# Fitting a minibinder to ribonuclease VapC

A tryptophan on a helix of the bacterial ribonuclease VapC lies beside a glycine and a leucine, forming a nonpolar patch bordered by glutamates and exposed backbone. A 91-residue helical minibinder is modelled against this site.

Target sequence: MAVFIDTSALYAALDADDDNHEMSVRTWRDLGESGEMLSTSNYVLIETIAVVGRRLGLQAVRDFQTQFVPLLEVHWVDESLHELAVAALLTASRRNLSLVDCVSFEIARRQRLGKVFAFDAHFGEQGFLCIP

Starting binder: MTIDQAARRMLFILVQGKASKEELEEAISILEKILKKSKEKENKELAKVLKVAKASLDYYEKYGKPPDGAEGLTPEEKAKFLSLAKELLSQ

Here is the predicted structure of the unmutated complex.
Amino acid sequence: MAVFIDTSALYAALDADDDNHEMSVRTWRDLGESGEMLSTSNYVLIETIAVVGRRLGLQAVRDFQTQFVPLLEVHWVDESLHELAVAALLTASRRNLSLVDCVSFEIARRQRLGKVFAFDAHFGEQGFLCIP
Amino acid sequence: MTIDQAARRMLFILVQGKASKEELEEAISILEKILKKSKEKENKELAKVLKVAKASLDYYEKYGKPPDGAEGLTPEEKAKFLSLAKELLSQ
């Protein structure tokens, strides 16, 4: 069993003022207890580092790198996946959809992951089971 | 619980900084015995757990404290940690 990890799940755990903080922390604890494989992409890593660094500072980036990244199985995006995701982004033409989202959808489909840890509605709209 | 799931649970405990020095030493001893005996399909995850445990112990020995301000395990967490390690040894 494996779960795809979105940026929102990571960010919510790191920002104590986030509306989803308590739910994220509880869900992270449950995932630790279950031992499920946690999958993500290097684009999620880049996005998380950028938003965490900007909003919470460099210590929060250190916390992310030490407390979360070692738990993740990271898919490194190649040129083919990148181009596919850009095409999907431009075709969808949605204001709130990001390139990182499009990459995440494709990775989750390729890995046959039905379950995603995210607070973003886009994953549910794509047919994934979102936890929490 | 599969061996992979048990190894990932151990990794979670070590990464989130909940293990004491004594728990790290015991886990390292157990994991080394398992890896020495075996070409099991779970060796990749067990090696990752061992690497993290050794890095944490090195930090503990150098600075006299766990990395990142970690707390020790509760009695319940310690029992679960040791039970998982013993289960892996029985494989």
């Amino acid at each position: 069993m494996a779960v795809f990890i979105d940026t929102s799940a990571l960010y919510a755990a790191l920002d104590a003022d986030d509306d989803n903080h308590e739910m994220s922390v509880r869900t992270w604890r449950d995932l630790g207890e279950s031992g499920e494989m946690l999958s993500t992409s290097n684009y999620v890593l880049i996005e998380t580092i950028a938003v965490v660094g900007r909003r919470l500072g460099l210590q929060a980036v250190r916390d992310f790198q030490t407390q979360f990244v070692p738990l993740l199985e990271v898919h490194w995006v190649d040129e083919s996946l990148h181009e596919l995701a850009v095409a999907a982004l431009l075709t969808a033409s949605r204001r709130n959809l990001s390139l990182v989202d499009c990459v995440s959808f494709e990775i989750a489909r390729r890995q046959r992951l039905g379950k995603v840890f995210a607070f973003d509605a886009h994953f549910g709209e794509q047919g994934f089971l979102c936890i929490p | 619980m599969t061996i992979d799931q048990a190894a990932r649970r151990m990794l979670f405990i070590l990464v989130q900084g909940k293990a004491s020095k004594e728990e790290l030493e015991e886990a390292i001893s157990i994991l080394e015995k398992i890896l020495k005996k075996s070409k099991e399909k779970e060796n990749k995850e067990l090696a990752k757990v061992l690497k993290v445990a050794k890095a944490s112990l090195d930090y503990y020995e150098k600075y006299g404290k766990p990395p990142d301000g970690a707390e020790g395990l509760t009695p319940e967490e310690k029992a679960k940690f040791l039970s998982l390690a013993k289960e892996l040894l029985s494989q």

All structures and changes in binding here come from computation, not experiment. Each mutant is built from and compared with the baseline, the best design so far. Residues belong to the binder unless marked as the target's.

## Helix 1 and the nonpolar patch

Mutant 1. On helix 1, Arg8 lies against target Gly35 and Met37 and forms a salt bridge with target Glu73, while Val15 meets target Gln67, Pro70 and Leu71. What does p.Arg8Asn + p.Val15Tyr do?

Prediction: The pair is predicted to weaken binding. Asn8 hydrogen-bonds to the target's Gly35 backbone but loses arginine's other partners, and Tyr15 keeps only target Pro70 and Leu71. The binder shifts, perhaps to accommodate the ring, and both Gln5 and Gln16 lose contacts.

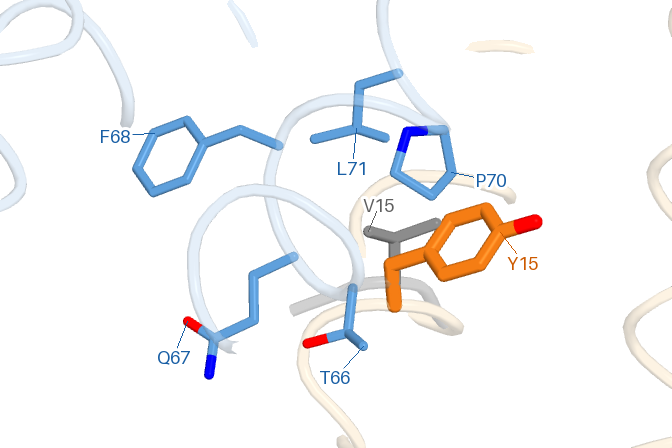
The p.Val15Tyr replacement, old side chain gray and new orange, with target Gln67, Pro70 and Leu71 in blue. Throughout, dashed lines are the polar contacts of just the one model drawn; the text goes by what most predictions agree on, which may be fewer bonds.

Mutant 2. Phe12, on helix 1, covers target Trp28, Gly32 and Leu71. Lys44, on helix 3, grazes Arg8's partner, target Glu73. How does p.Arg8Tyr + p.Phe12Leu + p.Lys44Arg fare?

Prediction: Predicted binding is far weaker, and the binder cannot be placed reliably, so its new contacts are unknown. Glycine leaves room for a flat ring, which leucine may replace poorly.

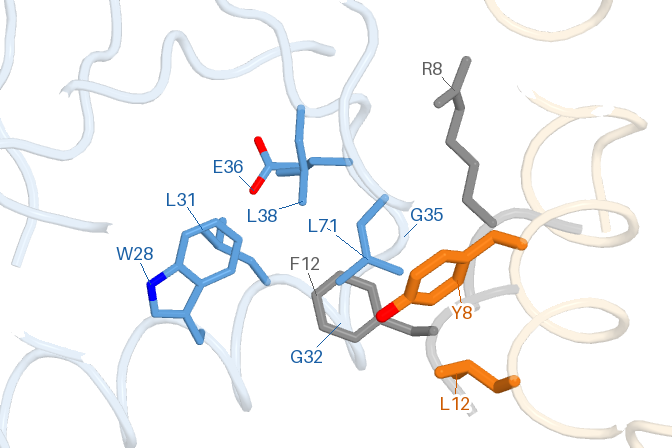
A view of p.Arg8Tyr + p.Phe12Leu with target Trp28, Gly32, Gly35 and Leu71.

Mutant 3. Gln16, a turn beyond Phe12, hydrogen-bonds to the backbone of target Gln67. Lys48, on helix 3, does likewise with target Pro70. What follows from p.Phe12Ile + p.Gln16Met + p.Lys48Arg?

Prediction: This mutant is predicted to bind far worse, with no dependable arrangement. Methionine lacks glutamine's amide and isoleucine lacks the ring, and either loss could contribute.

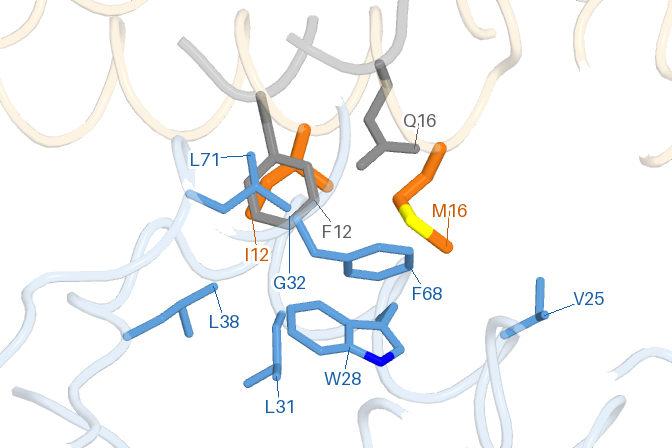
The p.Phe12Ile + p.Gln16Met pair beside target Trp28, Phe68 and Leu71.

Mutant 4. Arg8 pairs with target Glu73, and Lys48 bonds to target Pro70. What happens with the aromatics of p.Arg8Phe + p.Lys48Tyr?

Prediction: Predicted affinity is much lower, and the placement is uncertain. Phe12 is intact, so it apparently cannot hold the interface alone once two positive hydrogen-bond donors give way to rings.

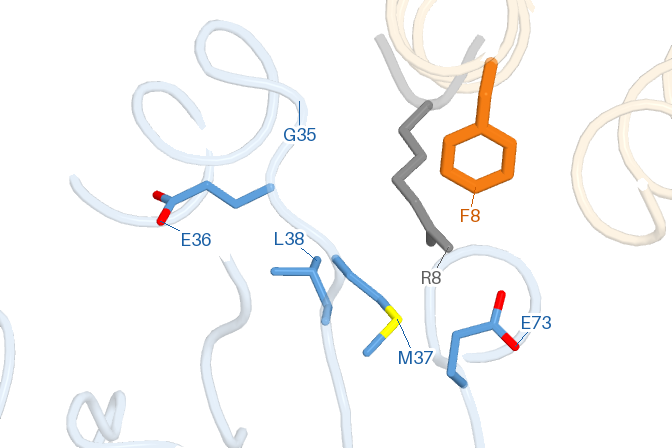
The p.Arg8Phe replacement, overlaid on the baseline pose, near target Gly35, Met37 and Glu73.

Mutant 5. Arg9, on helix 1, forms a salt bridge with target Glu33. Glu45, on helix 3, sits near the like charge of target Glu73, Arg8's partner. What about p.Arg8Asp + p.Arg9Lys + p.Glu45Tyr?

Prediction: The set is predicted to impair binding severely, leaving no trustworthy complex. Removing Glu45 may relieve one repulsion, but Asp8 probably creates another.

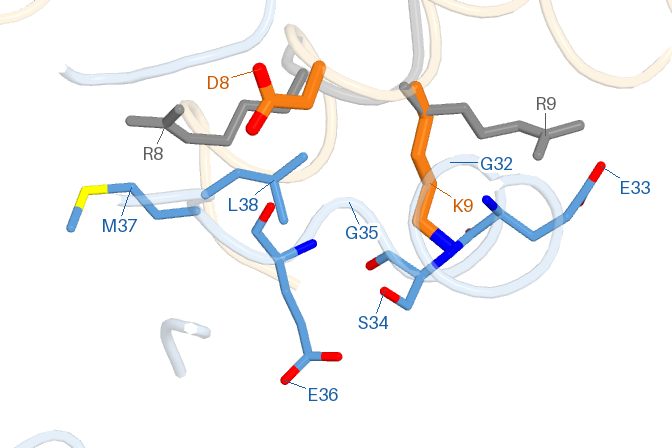
An overlay of p.Arg8Asp + p.Arg9Lys on the baseline pose, with target Glu33, Gly35 and Met37.

Mutant 6. Phe12 rests on the nonpolar patch, and Gln16 bonds to target Gln67. What is the effect of p.Phe12Val + p.Gln16Val?

Prediction: Much weaker binding is predicted, without a settled orientation. Valine is short, has no side-chain donor and suits helices poorly, all plausible costs here.

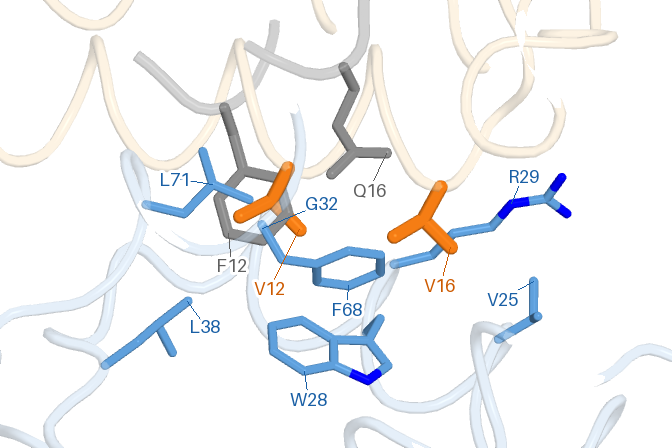
A close-up of p.Phe12Val + p.Gln16Val with target Trp28, Gly32 and Leu71.

## The binder loop and the patch

Mutant 7. Asp68, in a loop, brushes target Thr66 and Gln67, while Phe12 contacts target Trp28. How does p.Phe12Ser + p.Asp68Asn compare?

Prediction: It is predicted to bind much worse, and its position is unresolved. Small, polar serine would leave the patch uncovered, a likelier cause than the mild loop change.

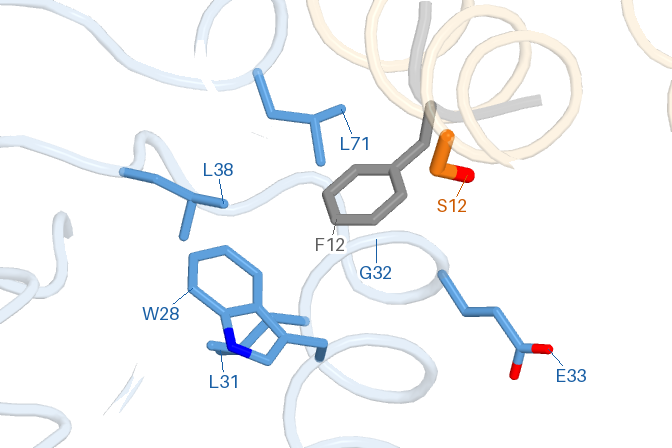
The p.Phe12Ser replacement facing target Trp28, Gly32 and Leu71.

Mutant 8. With Phe12 on the patch, Lys48 at target Pro70 and Asp68 at the rim, what does p.Phe12Leu + p.Lys48Ile + p.Asp68Asn bring?

Prediction: Predicted affinity is far lower, with no reliable contacts to inspect. Leucine is nonpolar but offers a smaller surface, and isoleucine cannot supply lysine's hydrogen bond, so two attachment points may suffer together.

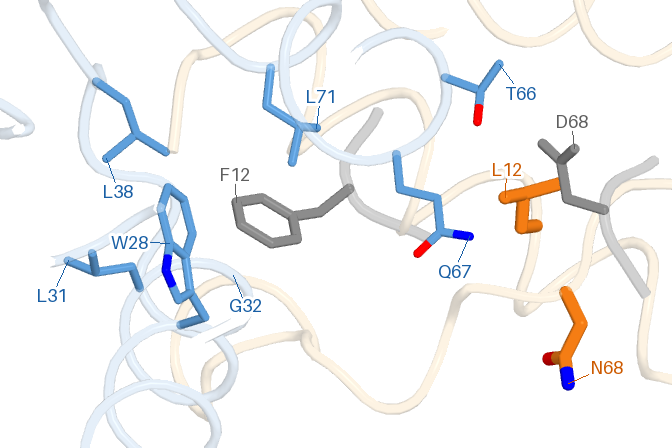
The p.Phe12Leu + p.Asp68Asn pair, superimposed on the baseline pose, with target Trp28, Thr66, Gln67 and Leu71.

## The acidic borders and helix 1

Mutant 9. Arg9 pairs with target Glu33, Glu45 lies near target Glu73, and Lys48 bonds to target Pro70. What results from p.Arg9Glu + p.Glu45Asp + p.Lys48Glu?

Prediction: These replacements are predicted to weaken binding greatly, and no clear complex emerges. Two positive charges become negative beside an acidic surface, making repulsion a reasonable inference.

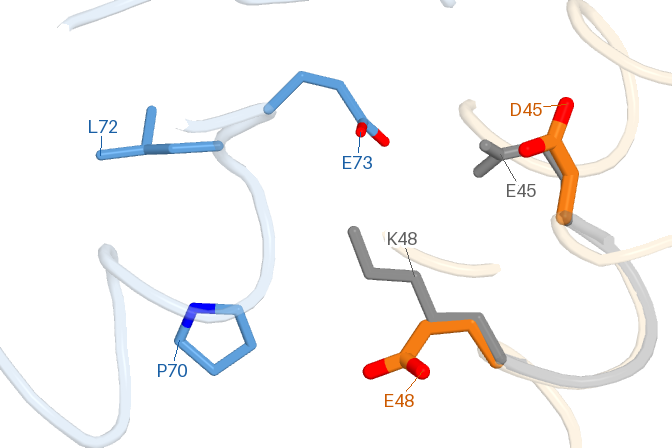
An overlay of p.Lys48Glu + p.Glu45Asp on the baseline pose, with target Pro70, Leu72 and Glu73.

Mutant 10. Arg9 meets target Glu33, Phe12 covers the patch, and Lys44 skims target Glu73. Where does p.Arg9Asp + p.Phe12Val + p.Lys44Glu lead?

Prediction: Predicted binding is much weaker, and the geometry is in doubt. New acids near both target glutamates may compound the loss of the ring.

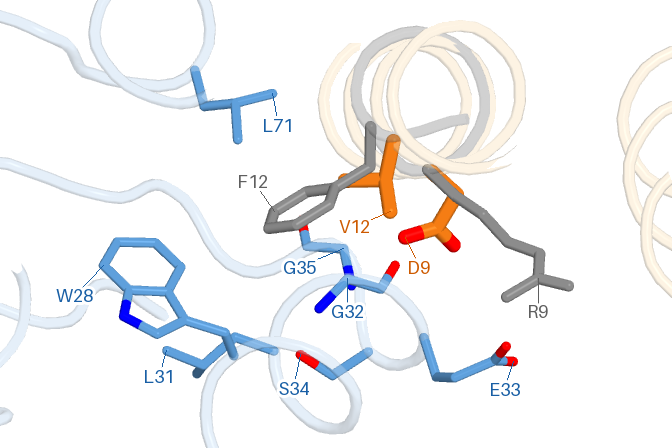
The p.Phe12Val + p.Arg9Asp pair, laid over the baseline pose, with target Trp28, Gly32 and Glu33.

Mutant 11. Arg9 and helix 4's Lys80 both form salt bridges with target Glu33, while Val15 nestles against target Pro70 and Leu71. What does p.Arg9Thr + p.Val15Tyr + p.Lys80Tyr do?

Prediction: The trio is predicted to bind far worse and has no convincing placement. Neither salt bridge can survive, and tyrosine may be too bulky at position 15, as mutant 1 also suggests.

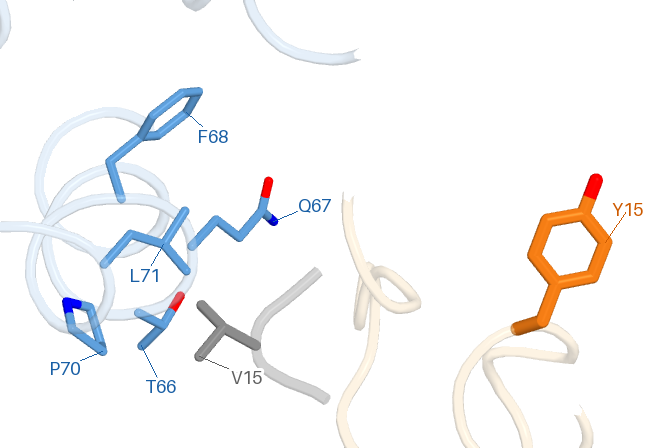
The p.Val15Tyr replacement, set on the baseline pose, beside target Gln67, Pro70 and Leu71.

Mutant 12. Arg9, Phe12 and Val15 line one face of helix 1, spanning target Glu33 to Pro70. How does p.Arg9Gln + p.Phe12Val + p.Val15Glu fare?

Prediction: Predicted affinity is sharply lower, with the interface undefined. Besides removing a positive charge and the ring, this set probably presses a carboxylate against nonpolar surface.

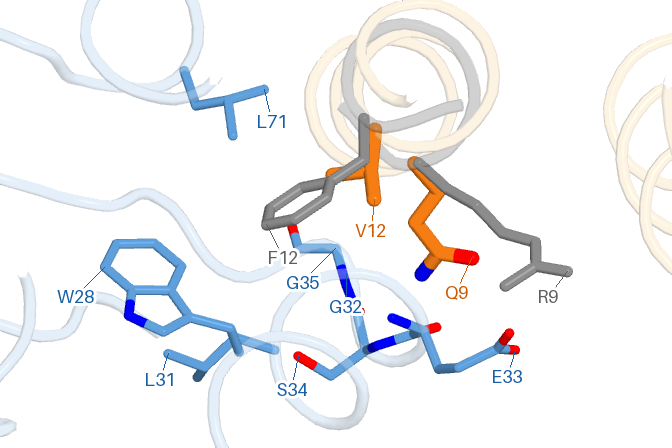
An overlay of p.Phe12Val + p.Arg9Gln on the baseline pose, with target Trp28, Glu33 and Leu71.

Mutant 13. Arg8 lies along target Gly35 and Met37, and Phe12 over target Gly32. What comes of p.Arg8Ile + p.Phe12Trp?

Prediction: The pair is predicted to impair binding heavily, giving no secure fit. Tryptophan may be too large, but the simultaneous loss of Arg8 prevents a separate verdict.

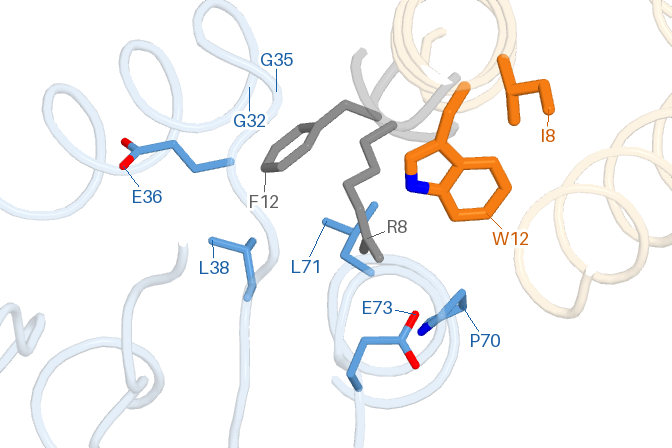
A view of p.Phe12Trp + p.Arg8Ile with target Gly32, Gly35, Leu71 and Glu73.

## The target's exposed backbone

Mutant 14. Arg9 pairs with target Glu33, Lys48 bonds to the target's Pro70 backbone, and Asp68 lightly contacts target Thr66 and Gln67. What happens with p.Arg9Asn + p.Lys48Arg + p.Asp68Pro?

Prediction: The combination is predicted to improve binding, and all three replacements enter the baseline. Asn9 touches target Glu33 without a salt bridge, Arg48 keeps the backbone bond, and Pro68 grazes target Gln59. Arg8 trades its bridge to target Glu73 for a hydrogen bond to the target's Gly35 backbone. These contacts do not clearly explain the gain, though proline may stiffen the loop.

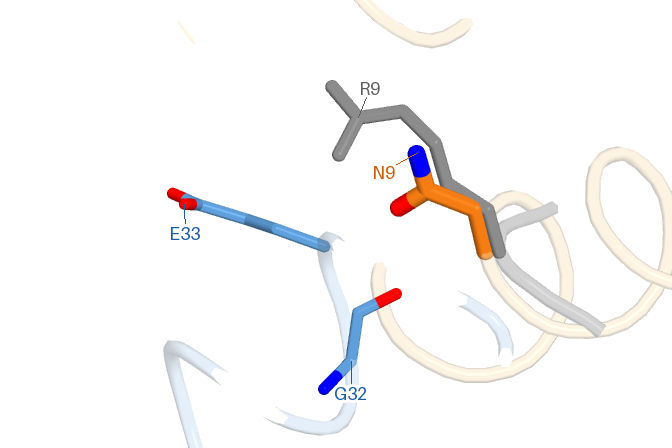
The p.Arg9Asn replacement next to target Gly32 and Glu33.

Mutant 15. Lys18, in the loop after helix 1, just reaches target Gln67, and Arg48 bonds to target Pro70. What is the effect of p.Lys18Met + p.Arg48Tyr?

Prediction: Predicted binding is far weaker, and the binder's location is unclear. As in mutant 4, tyrosine may be a poor substitute for a flexible, positive donor at position 48.

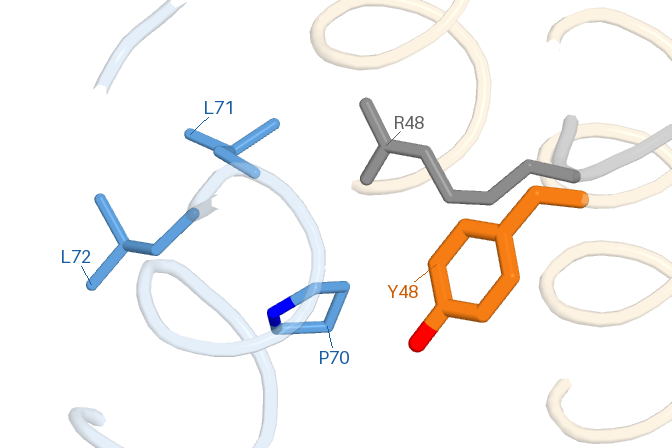
The p.Arg48Tyr replacement, overlaid on the baseline pose, with target Pro70, Leu71 and Leu72.

Mutant 16. Asn9 rests against target Glu33, and Leu11, also on helix 1, against target Leu71. How does p.Asn9Arg + p.Leu11Arg compare?

Prediction: It is predicted to bind better and becomes the baseline. Arg9 forms a salt bridge and a backbone hydrogen bond with target Glu33, and touches target Gly35. Arg11 retains leucine's contact while hydrogen-bonding to the backbone of target Pro70 and Leu71. Salt bridges also form from Arg48 to target Glu73 and from Lys80 to target Glu33, although Gln5 leaves target Gly35 and Phe12 leaves target Arg29. Arginine probably suits both positions because its stem packs while its tip reaches carbonyl oxygens, but neither replacement can be credited alone.

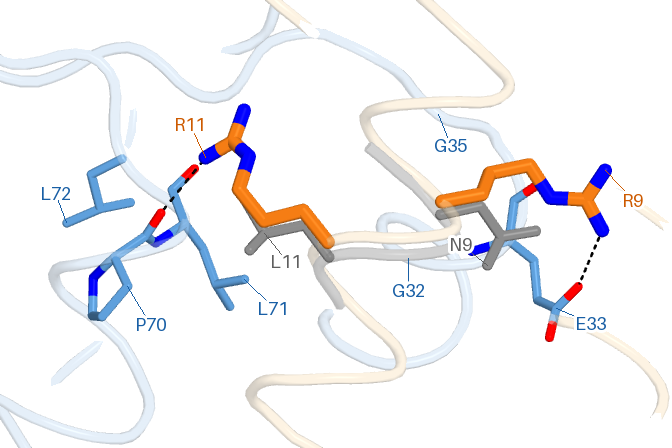
A close-up of p.Asn9Arg + p.Leu11Arg with target Glu33, Gly35, Pro70 and Leu71.

Mutant 17. Arg9 holds target Glu33, while Gln16 bonds to the target's Gln67 backbone and touches target Leu71. What follows from p.Arg9Glu + p.Gln16Arg?

Prediction: Predicted affinity is lower. Glu9 merely touches target Glu33, and Lys80 loses its salt bridge there too. Arg16 lies against target Gln67, Phe68 and Leu71 without the backbone bond. The extra packing apparently fails to repay the lost polar contacts.

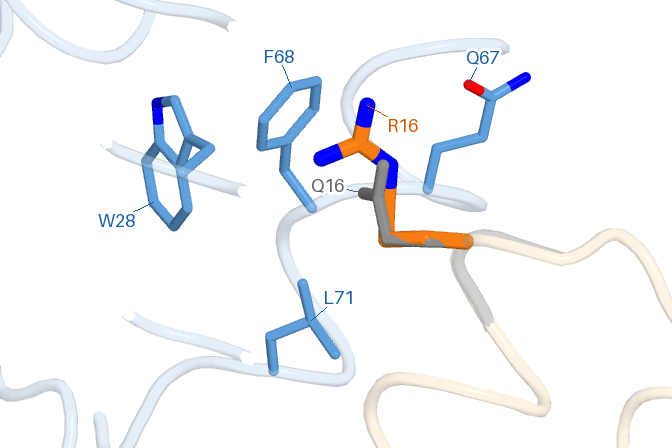
The p.Gln16Arg replacement among target Trp28, Gln67, Phe68 and Leu71.

Mutant 18. Arg48 now bonds to the backbone of target Pro70 and Leu72 and pairs with target Glu73. Arg9 engages target Glu33, and Phe12 the patch. What about p.Arg9His + p.Phe12Asp + p.Arg48Lys?

Prediction: The set is predicted to weaken binding drastically, with no credible bound structure. Burying aspartate on the nonpolar patch seems the largest cost, though the other replacements may add to it.

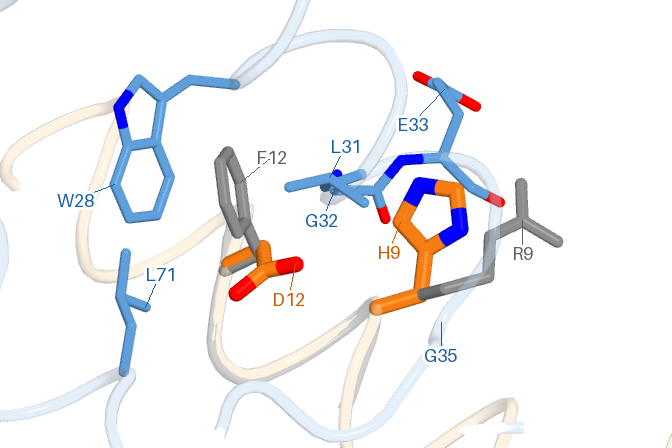
An overlay of p.Phe12Asp + p.Arg9His on the baseline pose, with target Trp28, Glu33 and Leu71.

## The surrounding helix surfaces

Mutant 19. Ile3, Ser29 and Lys54, on helices 1, 2 and 3, make no lasting contact with the target. What does p.Ile3Met + p.Ser29Lys + p.Lys54Arg do?

Prediction: Predicted binding is essentially unchanged, and the baseline stays. The new side chains make no persistent target contacts either, which probably explains the result.

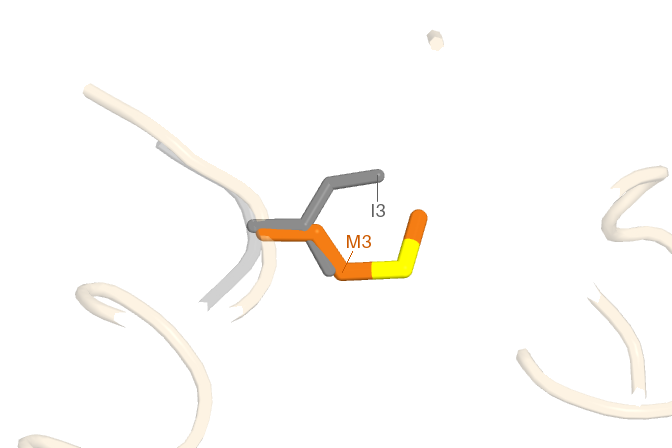
The p.Ile3Met replacement, with no target residue near enough to draw.

## The whole interface

The best design is mutant 16, which is predicted to bind far better than the start. It carries p.Leu11Arg + p.Lys48Arg + p.Asp68Pro, with position 9 back at its original arginine.

Final binder: MTIDQAARRMRFILVQGKASKEELEEAISILEKILKKSKEKENKELARVLKVAKASLDYYEKYGKPPPGAEGLTPEEKAKFLSLAKELLSQ

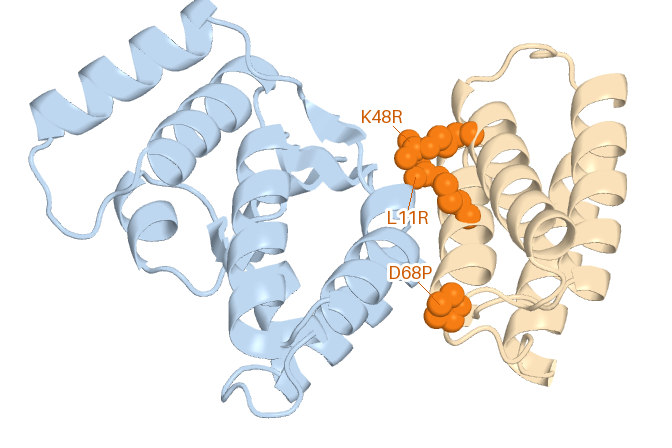
The final complex, target pale blue and binder pale orange, with side chains that differ from the start as orange spheres.

The predictions favor a nonpolar centre, with Phe12 over target Trp28, Gly32 and Leu71, and compact Val15 and Val52 against target Pro70. Every mutant that replaces Phe12 is predicted to bind far worse, although each carries other replacements too.

Around that centre, they favor long hydrogen-bond donors that reach the target's backbone: Arg8 to target Gly35, Arg9 to target Glu33, Arg11 to target Pro70 and Leu71, Gln16 to target Gln67, and Arg48 to target Pro70 and Leu72. Positive charge complements the borders, where Arg9 and Lys80 pair with target Glu33, and Arg48 with target Glu73.

With the caution that no replacement is tested alone, the predictions argue against giving up Phe12, Arg8 or Gln16, placing acids at positions 8, 9, 15 or 48, and putting tyrosine at 15 or 48. They favor a phenyl ring on the patch, surrounded by flexible, mostly positive donors.